The binder covered a patch of strands and neighboring loops on galectin-1-like isoform X1 from Antechinus flavipes, where greasy side chains lay among polar and charged ones. It was a minibinder of 94 residues. All structures and effects on binding described here came from computation, not experiment.

Target sequence: MWIPFLILLLTCVTWRRSQFASLNLSFLPLFAINLNLQPGSILRLVGDISSNAYQFTIALNNIDNSTALHFTARFNYLRDHNKIVCNTRNNGKWGKEIRQNYFPFLKGIRVEIFIAFQGTYFKIKLPDGYEFSVPNRNEITLIETLGVSGDIIIRALSFE

Starting binder: MTLNDVLEAAGIEPEEVKNIIEIIFERDDDYNIVGVFIKLKKDGKTQYKLIRLLWDKDDPDADYVDAEVYNMKYNEDTKEYEPDDTPKKVRIKN

Folding the sequences together gives this model.
Amino acid sequence: MWIPFLILLLTCVTWRRSQFASLNLSFLPLFAINLNLQPGSILRLVGDISSNAYQFTIALNNIDNSTALHFTARFNYLRDHNKIVCNTRNNGKWGKEIRQNYFPFLKGIRVEIFIAFQGTYFKIKLPDGYEFSVPNRNEITLIETLGVSGDIIIRALSFE
Amino acid sequence: MTLNDVLEAAGIEPEEVKNIIEIIFERDDDYNIVGVFIKLKKDGKTQYKLIRLLWDKDDPDADYVDAEVYNMKYNEDTKEYEPDDTPKKVRIKN
Repeated sequence: MWIPFLILLLTCVTWRRSQFASLNLSFLPLFAINLNLQPGSILRLVGDISSNAYQFTIALNNIDNSTALHFTARFNYLRDHNKIVCNTRNNGKWGKEIRQNYFPFLKGIRVEIFIAFQGTYFKIKLPDGYEFSVPNRNEITLIETLGVSGDIIIRALSFE
Repeated sequence: MTLNDVLEAAGIEPEEVKNIIEIIFERDDDYNIVGVFIKLKKDGKTQYKLIRLLWDKDDPDADYVDAEVYNMKYNEDTKEYEPDDTPKKVRIKN
């Protein structure tokens, strides 16, 4: 709970020349605002997973700081090993975690992740074609911010 | 420096961010972002912008970073993007 909340509070997290960031490559946060993801929109994310990755997180939020989708890939993080954990947040409160047993991520590999906003749910397509859905619990109709943190280096973002 | 600082330097207004189709980050061997390529749709046409960040290797904590903003075009013959105009030189707050 605390770590995801801090990610949402750091809405203007900066990056600098990675001479300092490369010493701590686990955290090269990317944040975008003024997005216009509506039902029918698809986000495509391409990133390089660190060779010593512990976790990475993708968060889709409303402007009022409600989280419509919090997607975390945990290689070795807290008590999880190779586990995908999804959640939502409303008025500062996290919902019940949604966990996936399939884990198609490898450390040190470039990955492509699609997140389709379908209205009442998100359809997530992972490497190897695995797909699953996460409900849109908070009836959010517009995604205005994207946060990416943890042990992944983003190479491309595409919006359809 | 934030992504929004780069977008502003490229002349992309906050209300235009929703028109962005793709952002590609170019990095050097030390993972520094040295280029940001932006594909956006404006007035029914696709525009391409490249922002080159000219980091001072000897002063990475400088208050400002020099940058060059290019309007780009796709060359169908070479299958490559090339400058469409003379770059605009700007400074971006670090």

The binder's first strand ran along the target's R155, L157 and F159, paired through backbone hydrogen bonds. Each mutant was compared with the reference, meaning the best design so far, initially the starting binder.

The first mutant combined N32->S and P60->N. The binder's N32 had rested against target R17 and hydrogen-bonded to the backbone of S18, while its P60 grazed target R16, R17 and Q19. The binder bearing both was predicted to underperform the reference badly. No reliable pose emerged. A shorter side chain or a loop freed from proline's rigidity could have been responsible.

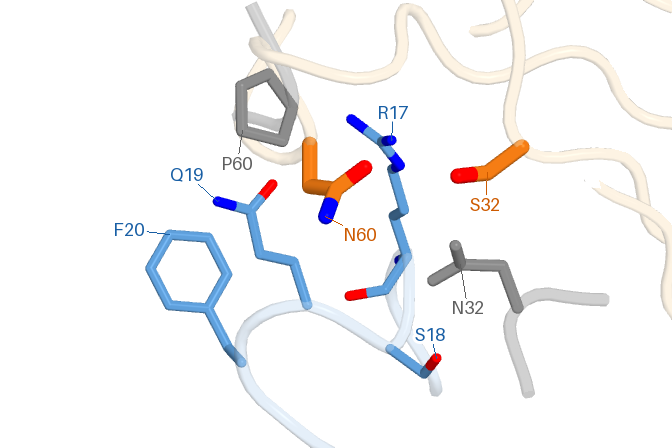
N32->S and P60->N on the earlier pose near target R17, S18, Q19 and F20, with old side chains gray, new ones orange and target residues blue. Each close-up shows one of several predicted models, with close polar atoms joined by dashes; only those that persist from model to model count as bonds in the text.

R27->H replaced a binder arginine that lay against target I153 and hydrogen-bonded to the backbone of I154, close to R155. My guess from the prediction was that it strengthened binding, and this mutant became the reference. Histidine kept the I153 contact and both packed against and hydrogen-bonded to R155, while binder F25 gained target L157. A mostly neutral ring probably relieved the repulsion between two arginines.

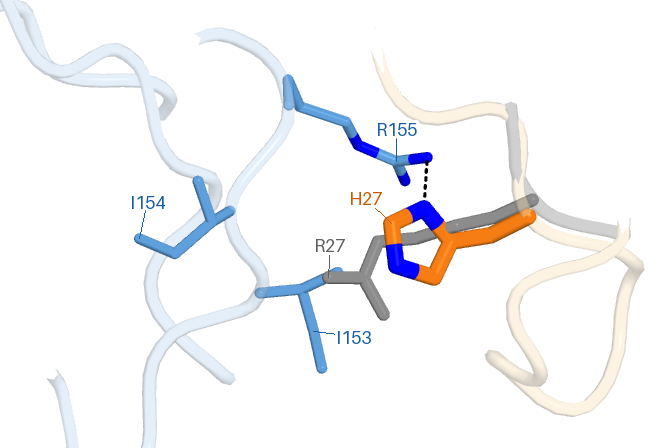
R27->H beside target I153, I154 and R155.

F25->H came with F37->S. Binder F25 had nestled against target L30, I154 and L157, its backbone paired with R155; binder F37 had no lasting target contact. Owing to the pair, the modelled complex weakened sharply. It had no dependable pose. Histidine may have been too polar for that greasy patch, or losing F37 may have loosened the binder's fold.

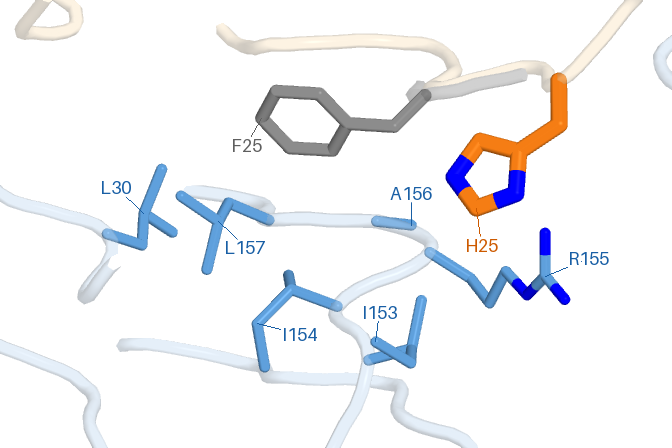
F25->H on the earlier pose near target L30, I154, R155 and L157.

The next mutant carried N4->Y and V17->L. Binder N4 had packed against target I33 and hydrogen-bonded to its backbone, and binder V17 had leaned on target N34. Predicted affinity fell far below the reference's. Neither new residue held a steady contact, and the binder moved, pulling its F25 off target L30 and L157. New contacts from binder Y31 to target N24 and binder K57 to target R17 apparently could not compensate.

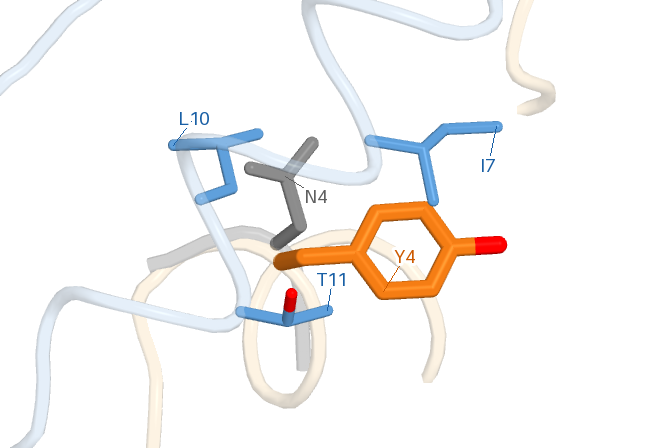
N4->Y with target I7, L10 and T11.

N4->Y was then tried alone, replacing the same asparagine at target I33. Here, predicted binding worsened. Tyrosine kept the backbone hydrogen bond and packed against target A32 and I33, but the pose shifted and binder F25 lost target L157. The bulky ring seemed to gain a local contact at the strand's expense. The milder loss suggested that V17->L had added to the previous mutant's decline.

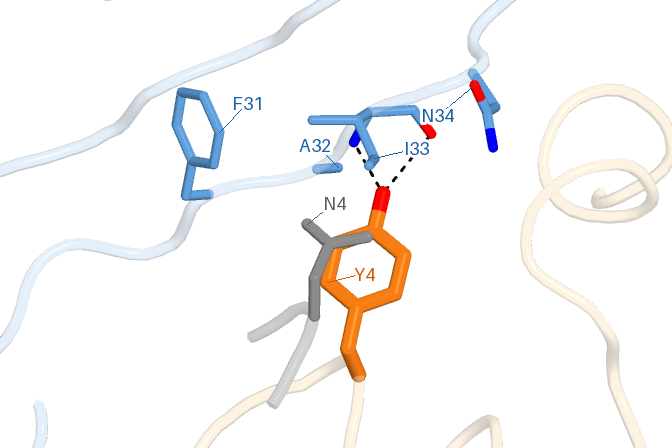
N4->Y beside target F31, A32, I33 and N34.

T2->L changed a binder loop residue with no regular target partner. The binder bearing it underperformed the reference in the prediction. Leucine only skimmed target L8, L9 and T11, and the pose moved; these faint contacts did not explain the loss.

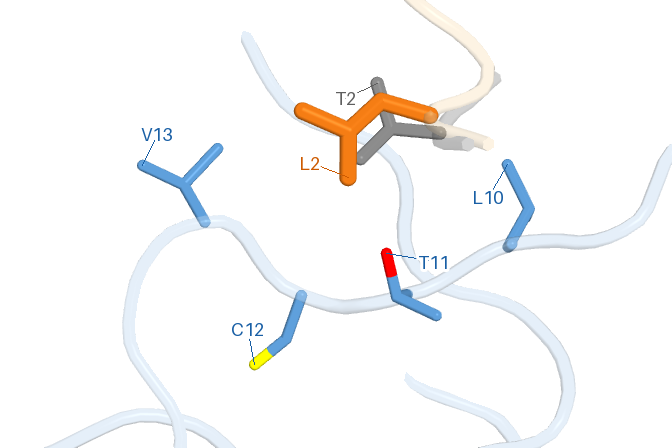
T2->L near target L10, T11, C12 and V13.

H27->V was paired with D29->N. Binder H27 had sat against target I153 and R155, hydrogen-bonding to the latter, while binder D29 made no steady contact. My guess, going by the model, was that the pair weakened binding. In a shifted pose, valine retained only the packing against R155 and N29 stayed unengaged, although binder I33 gained target F27 and binder F25 gained a backbone hydrogen bond to R155. Valine's short reach and inability to hydrogen-bond were plausible causes, but the mutations were not separated.

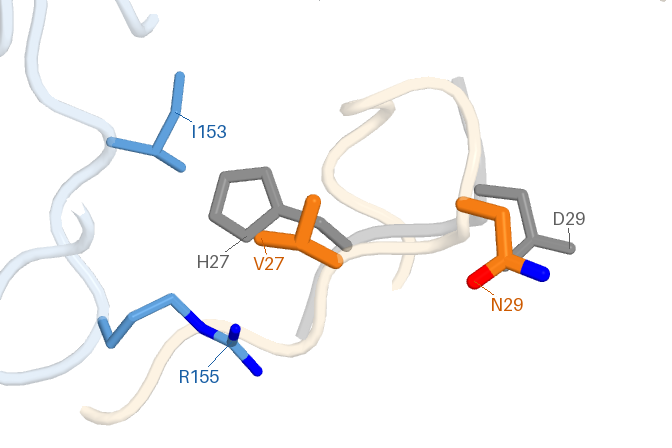
H27->V and D29->N with target I153 and R155.

R52->Y altered a residue on the binder's third strand that had no consistent hold on the target. Owing to this mutation, the complex was predicted to weaken greatly. No trustworthy pose was found, and the contacts offered no explanation.

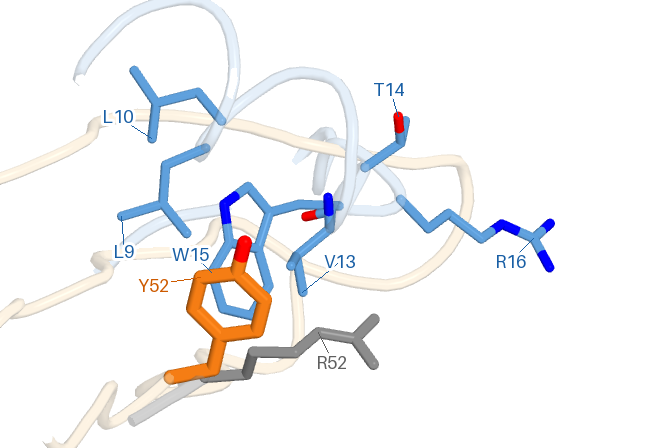
R52->Y on the earlier pose near target V13, T14, W15 and R16.

Another mutant joined D28->L and K57->D. Binder D28 had lacked a steady partner, and binder K57 had brushed target Q19 and F20. Computed affinity decreased relative to the reference. Leucine grazed target T14, while aspartate came only faintly into contact with target R16 and R17, forming no salt bridge. The pose shifted and binder F25 left target L30, which may have been the real cost.

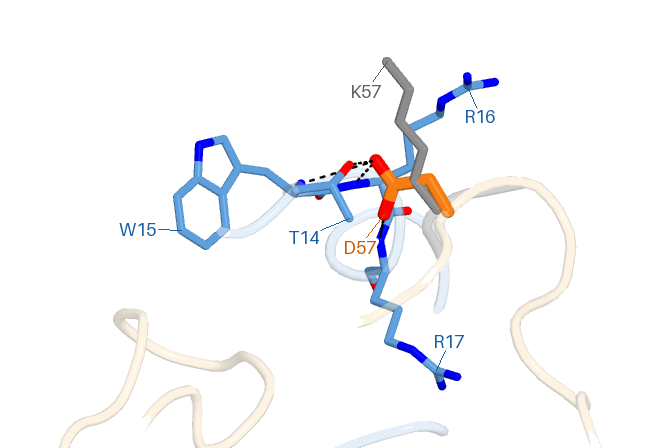
K57->D near target T14, W15, R16 and R17.

E22->I replaced the binder glutamate that formed a salt bridge with target R44 and a hydrogen bond with S158. For this mutation, predicted binding worsened severely. The model could not place the binder with confidence. Isoleucine suits strands, but its side chain can make neither interaction, so it probably removed a polar anchor.

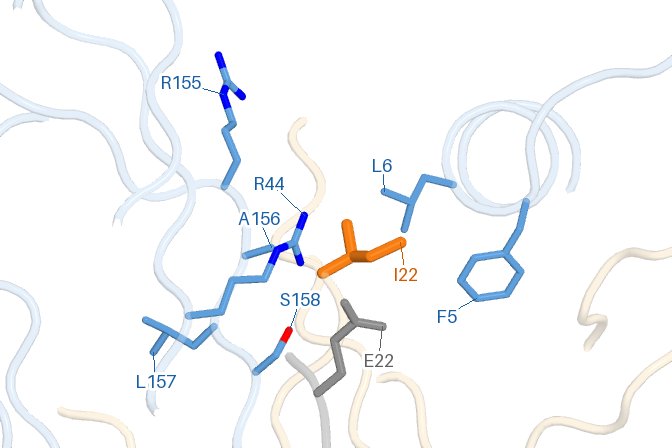
E22->I on the earlier pose near target R44, L157 and S158.

D30->Y changed a binder loop aspartate that lightly touched target Q19 and S26. The binder bearing it was predicted to fall far short of the reference. No convincing pose remained. Such slight contacts could hardly explain this, though the aspartate may have helped shape its loop.

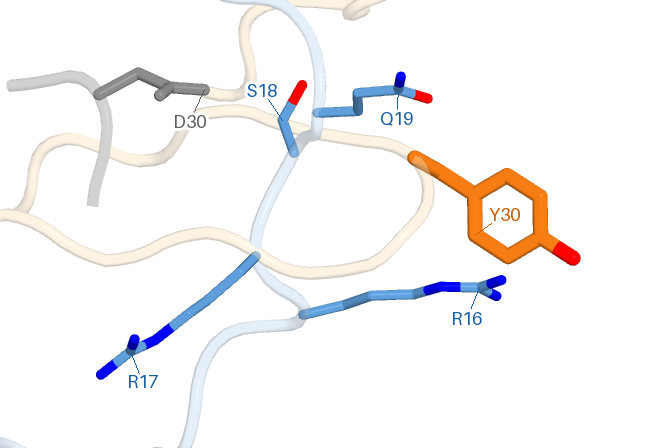
D30->Y on the earlier pose near target R16, R17, S18 and Q19.

N32->F arrived with L53->F. In the reference, binder N32 just reached target S22 and S26, and binder L53 just reached target W15. My guess from the computation was that the pair weakened binding greatly. The binder adopted a different pose, in which neither ring found a steady partner. Added bulk may have distorted the binder, though neither mutation could be singled out.

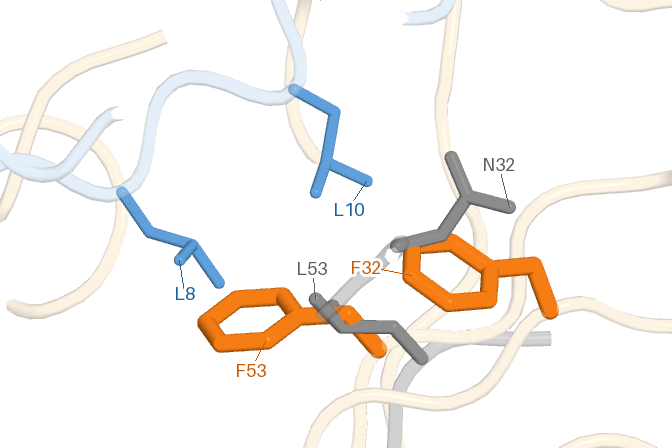
N32->F and L53->F with target L8 and L10.

L53->W changed only that leucine at the fringe of target W15. Owing to it, the modelled complex weakened markedly. Tryptophan made no lasting target contact, the pose slid, and binder I20 lost target F159. As with phenylalanine, a large ring here may have disturbed the binder's own packing.

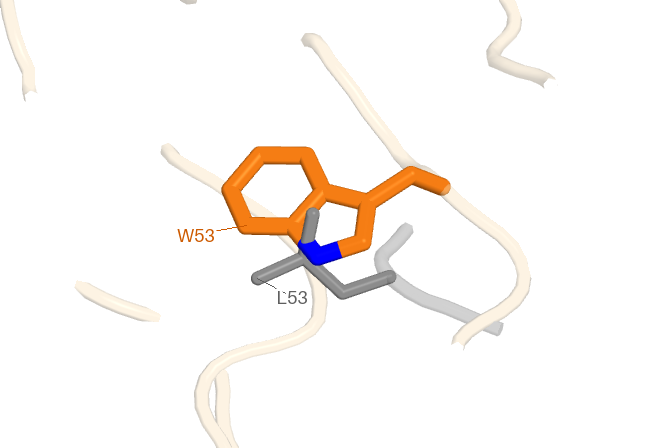
L53->W, with no target residue close enough to be drawn.

L3->E put a charge on the binder's first helix, where leucine had rested against target L30. Predicted affinity dropped far below that of the reference. Glutamate found no stable partner, and as the pose moved, binder N4 lost target I33 and binder F25 lost target L157. A charge probably could not replace leucine against a greasy surface.

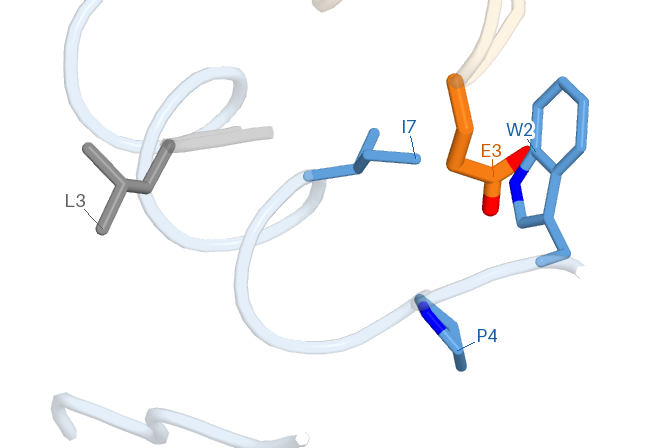
L3->E with target W2, P4 and I7.

I21->K was combined with H27->Y. Binder I21 had paired through its backbone with target F159, and binder H27 still held target I153 and R155. With these mutations, predicted binding improved, and the mutant became the reference. The pose shifted, but lysine preserved the backbone pairing. Tyrosine spread across target I153, I154 and R155 and hydrogen-bonded to the backbone of I154. Its broader contact was a likely contributor, although lysine's share remained unknown.

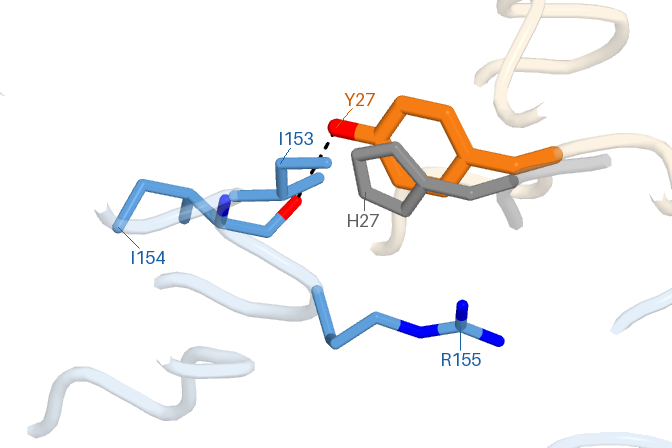
H27->Y beside target I153, I154 and R155.

Y27->L exchanged that binder tyrosine, lying over target I153, I154 and R155, for an aliphatic residue. The binder bearing it was predicted to underperform the reference by a wide margin. Leucine kept only the packing against R155, the pose moved, and binder F25 lost target L157. Together with the valine mutant, this suggested that greasiness alone was insufficient here.

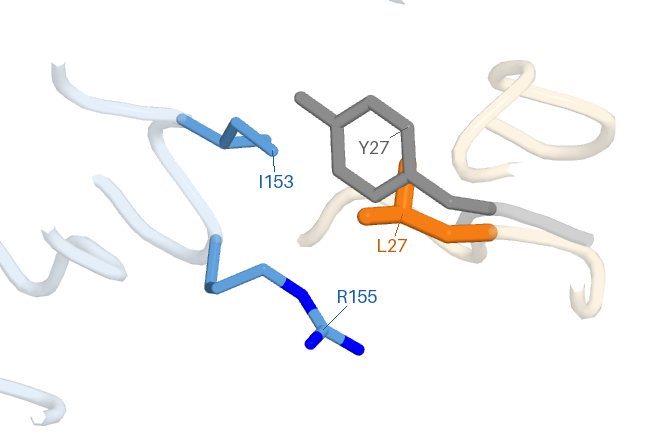
Y27->L with target I153 and R155.

The best design overall carried I21->K and R27->Y, the latter reached by way of histidine. It had a confidently modelled interface and was predicted to bind far better than the starting binder.

Final binder: MTLNDVLEAAGIEPEEVKNIKEIIFEYDDDYNIVGVFIKLKKDGKTQYKLIRLLWDKDDPDADYVDAEVYNMKYNEDTKEYEPDDTPKKVRIKN

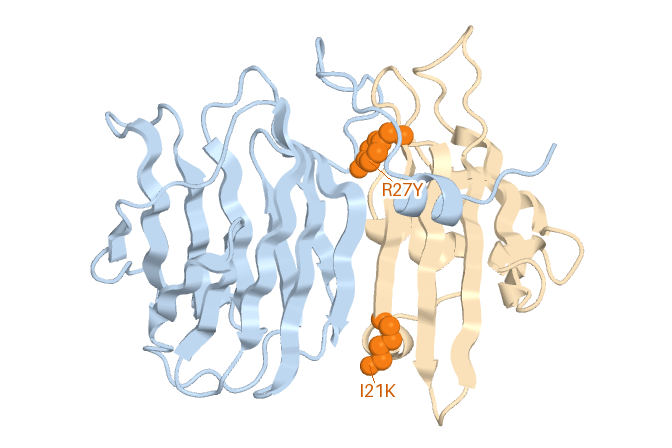
The final complex, with the target pale blue, the binder pale orange and side chains that differ from the start as orange spheres.

The predictions favored a binder strand paired with target R155, L157 and F159 through the backbones of binder positions 25, 23 and 21, the last of which accommodated either isoleucine or lysine. Along that strand, they favored glutamate at 22 for target R44 and S158, and phenylalanine at 25 for target L30, I154 and L157, contacts that weaker mutants often partly lost. Binder position 27 did best with an uncharged ring able to hydrogen-bond, as in the tyrosine covering target I153 to R155; arginine and aliphatic residues fared worse.

On the binder's first helix, the predictions favored leucine over a charge at 3 and asparagine over tyrosine at 4, beside target I33. They also argued against adding bulky rings at binder positions 30, 52 and 53, where having little contact with the target did not make a residue safe to change.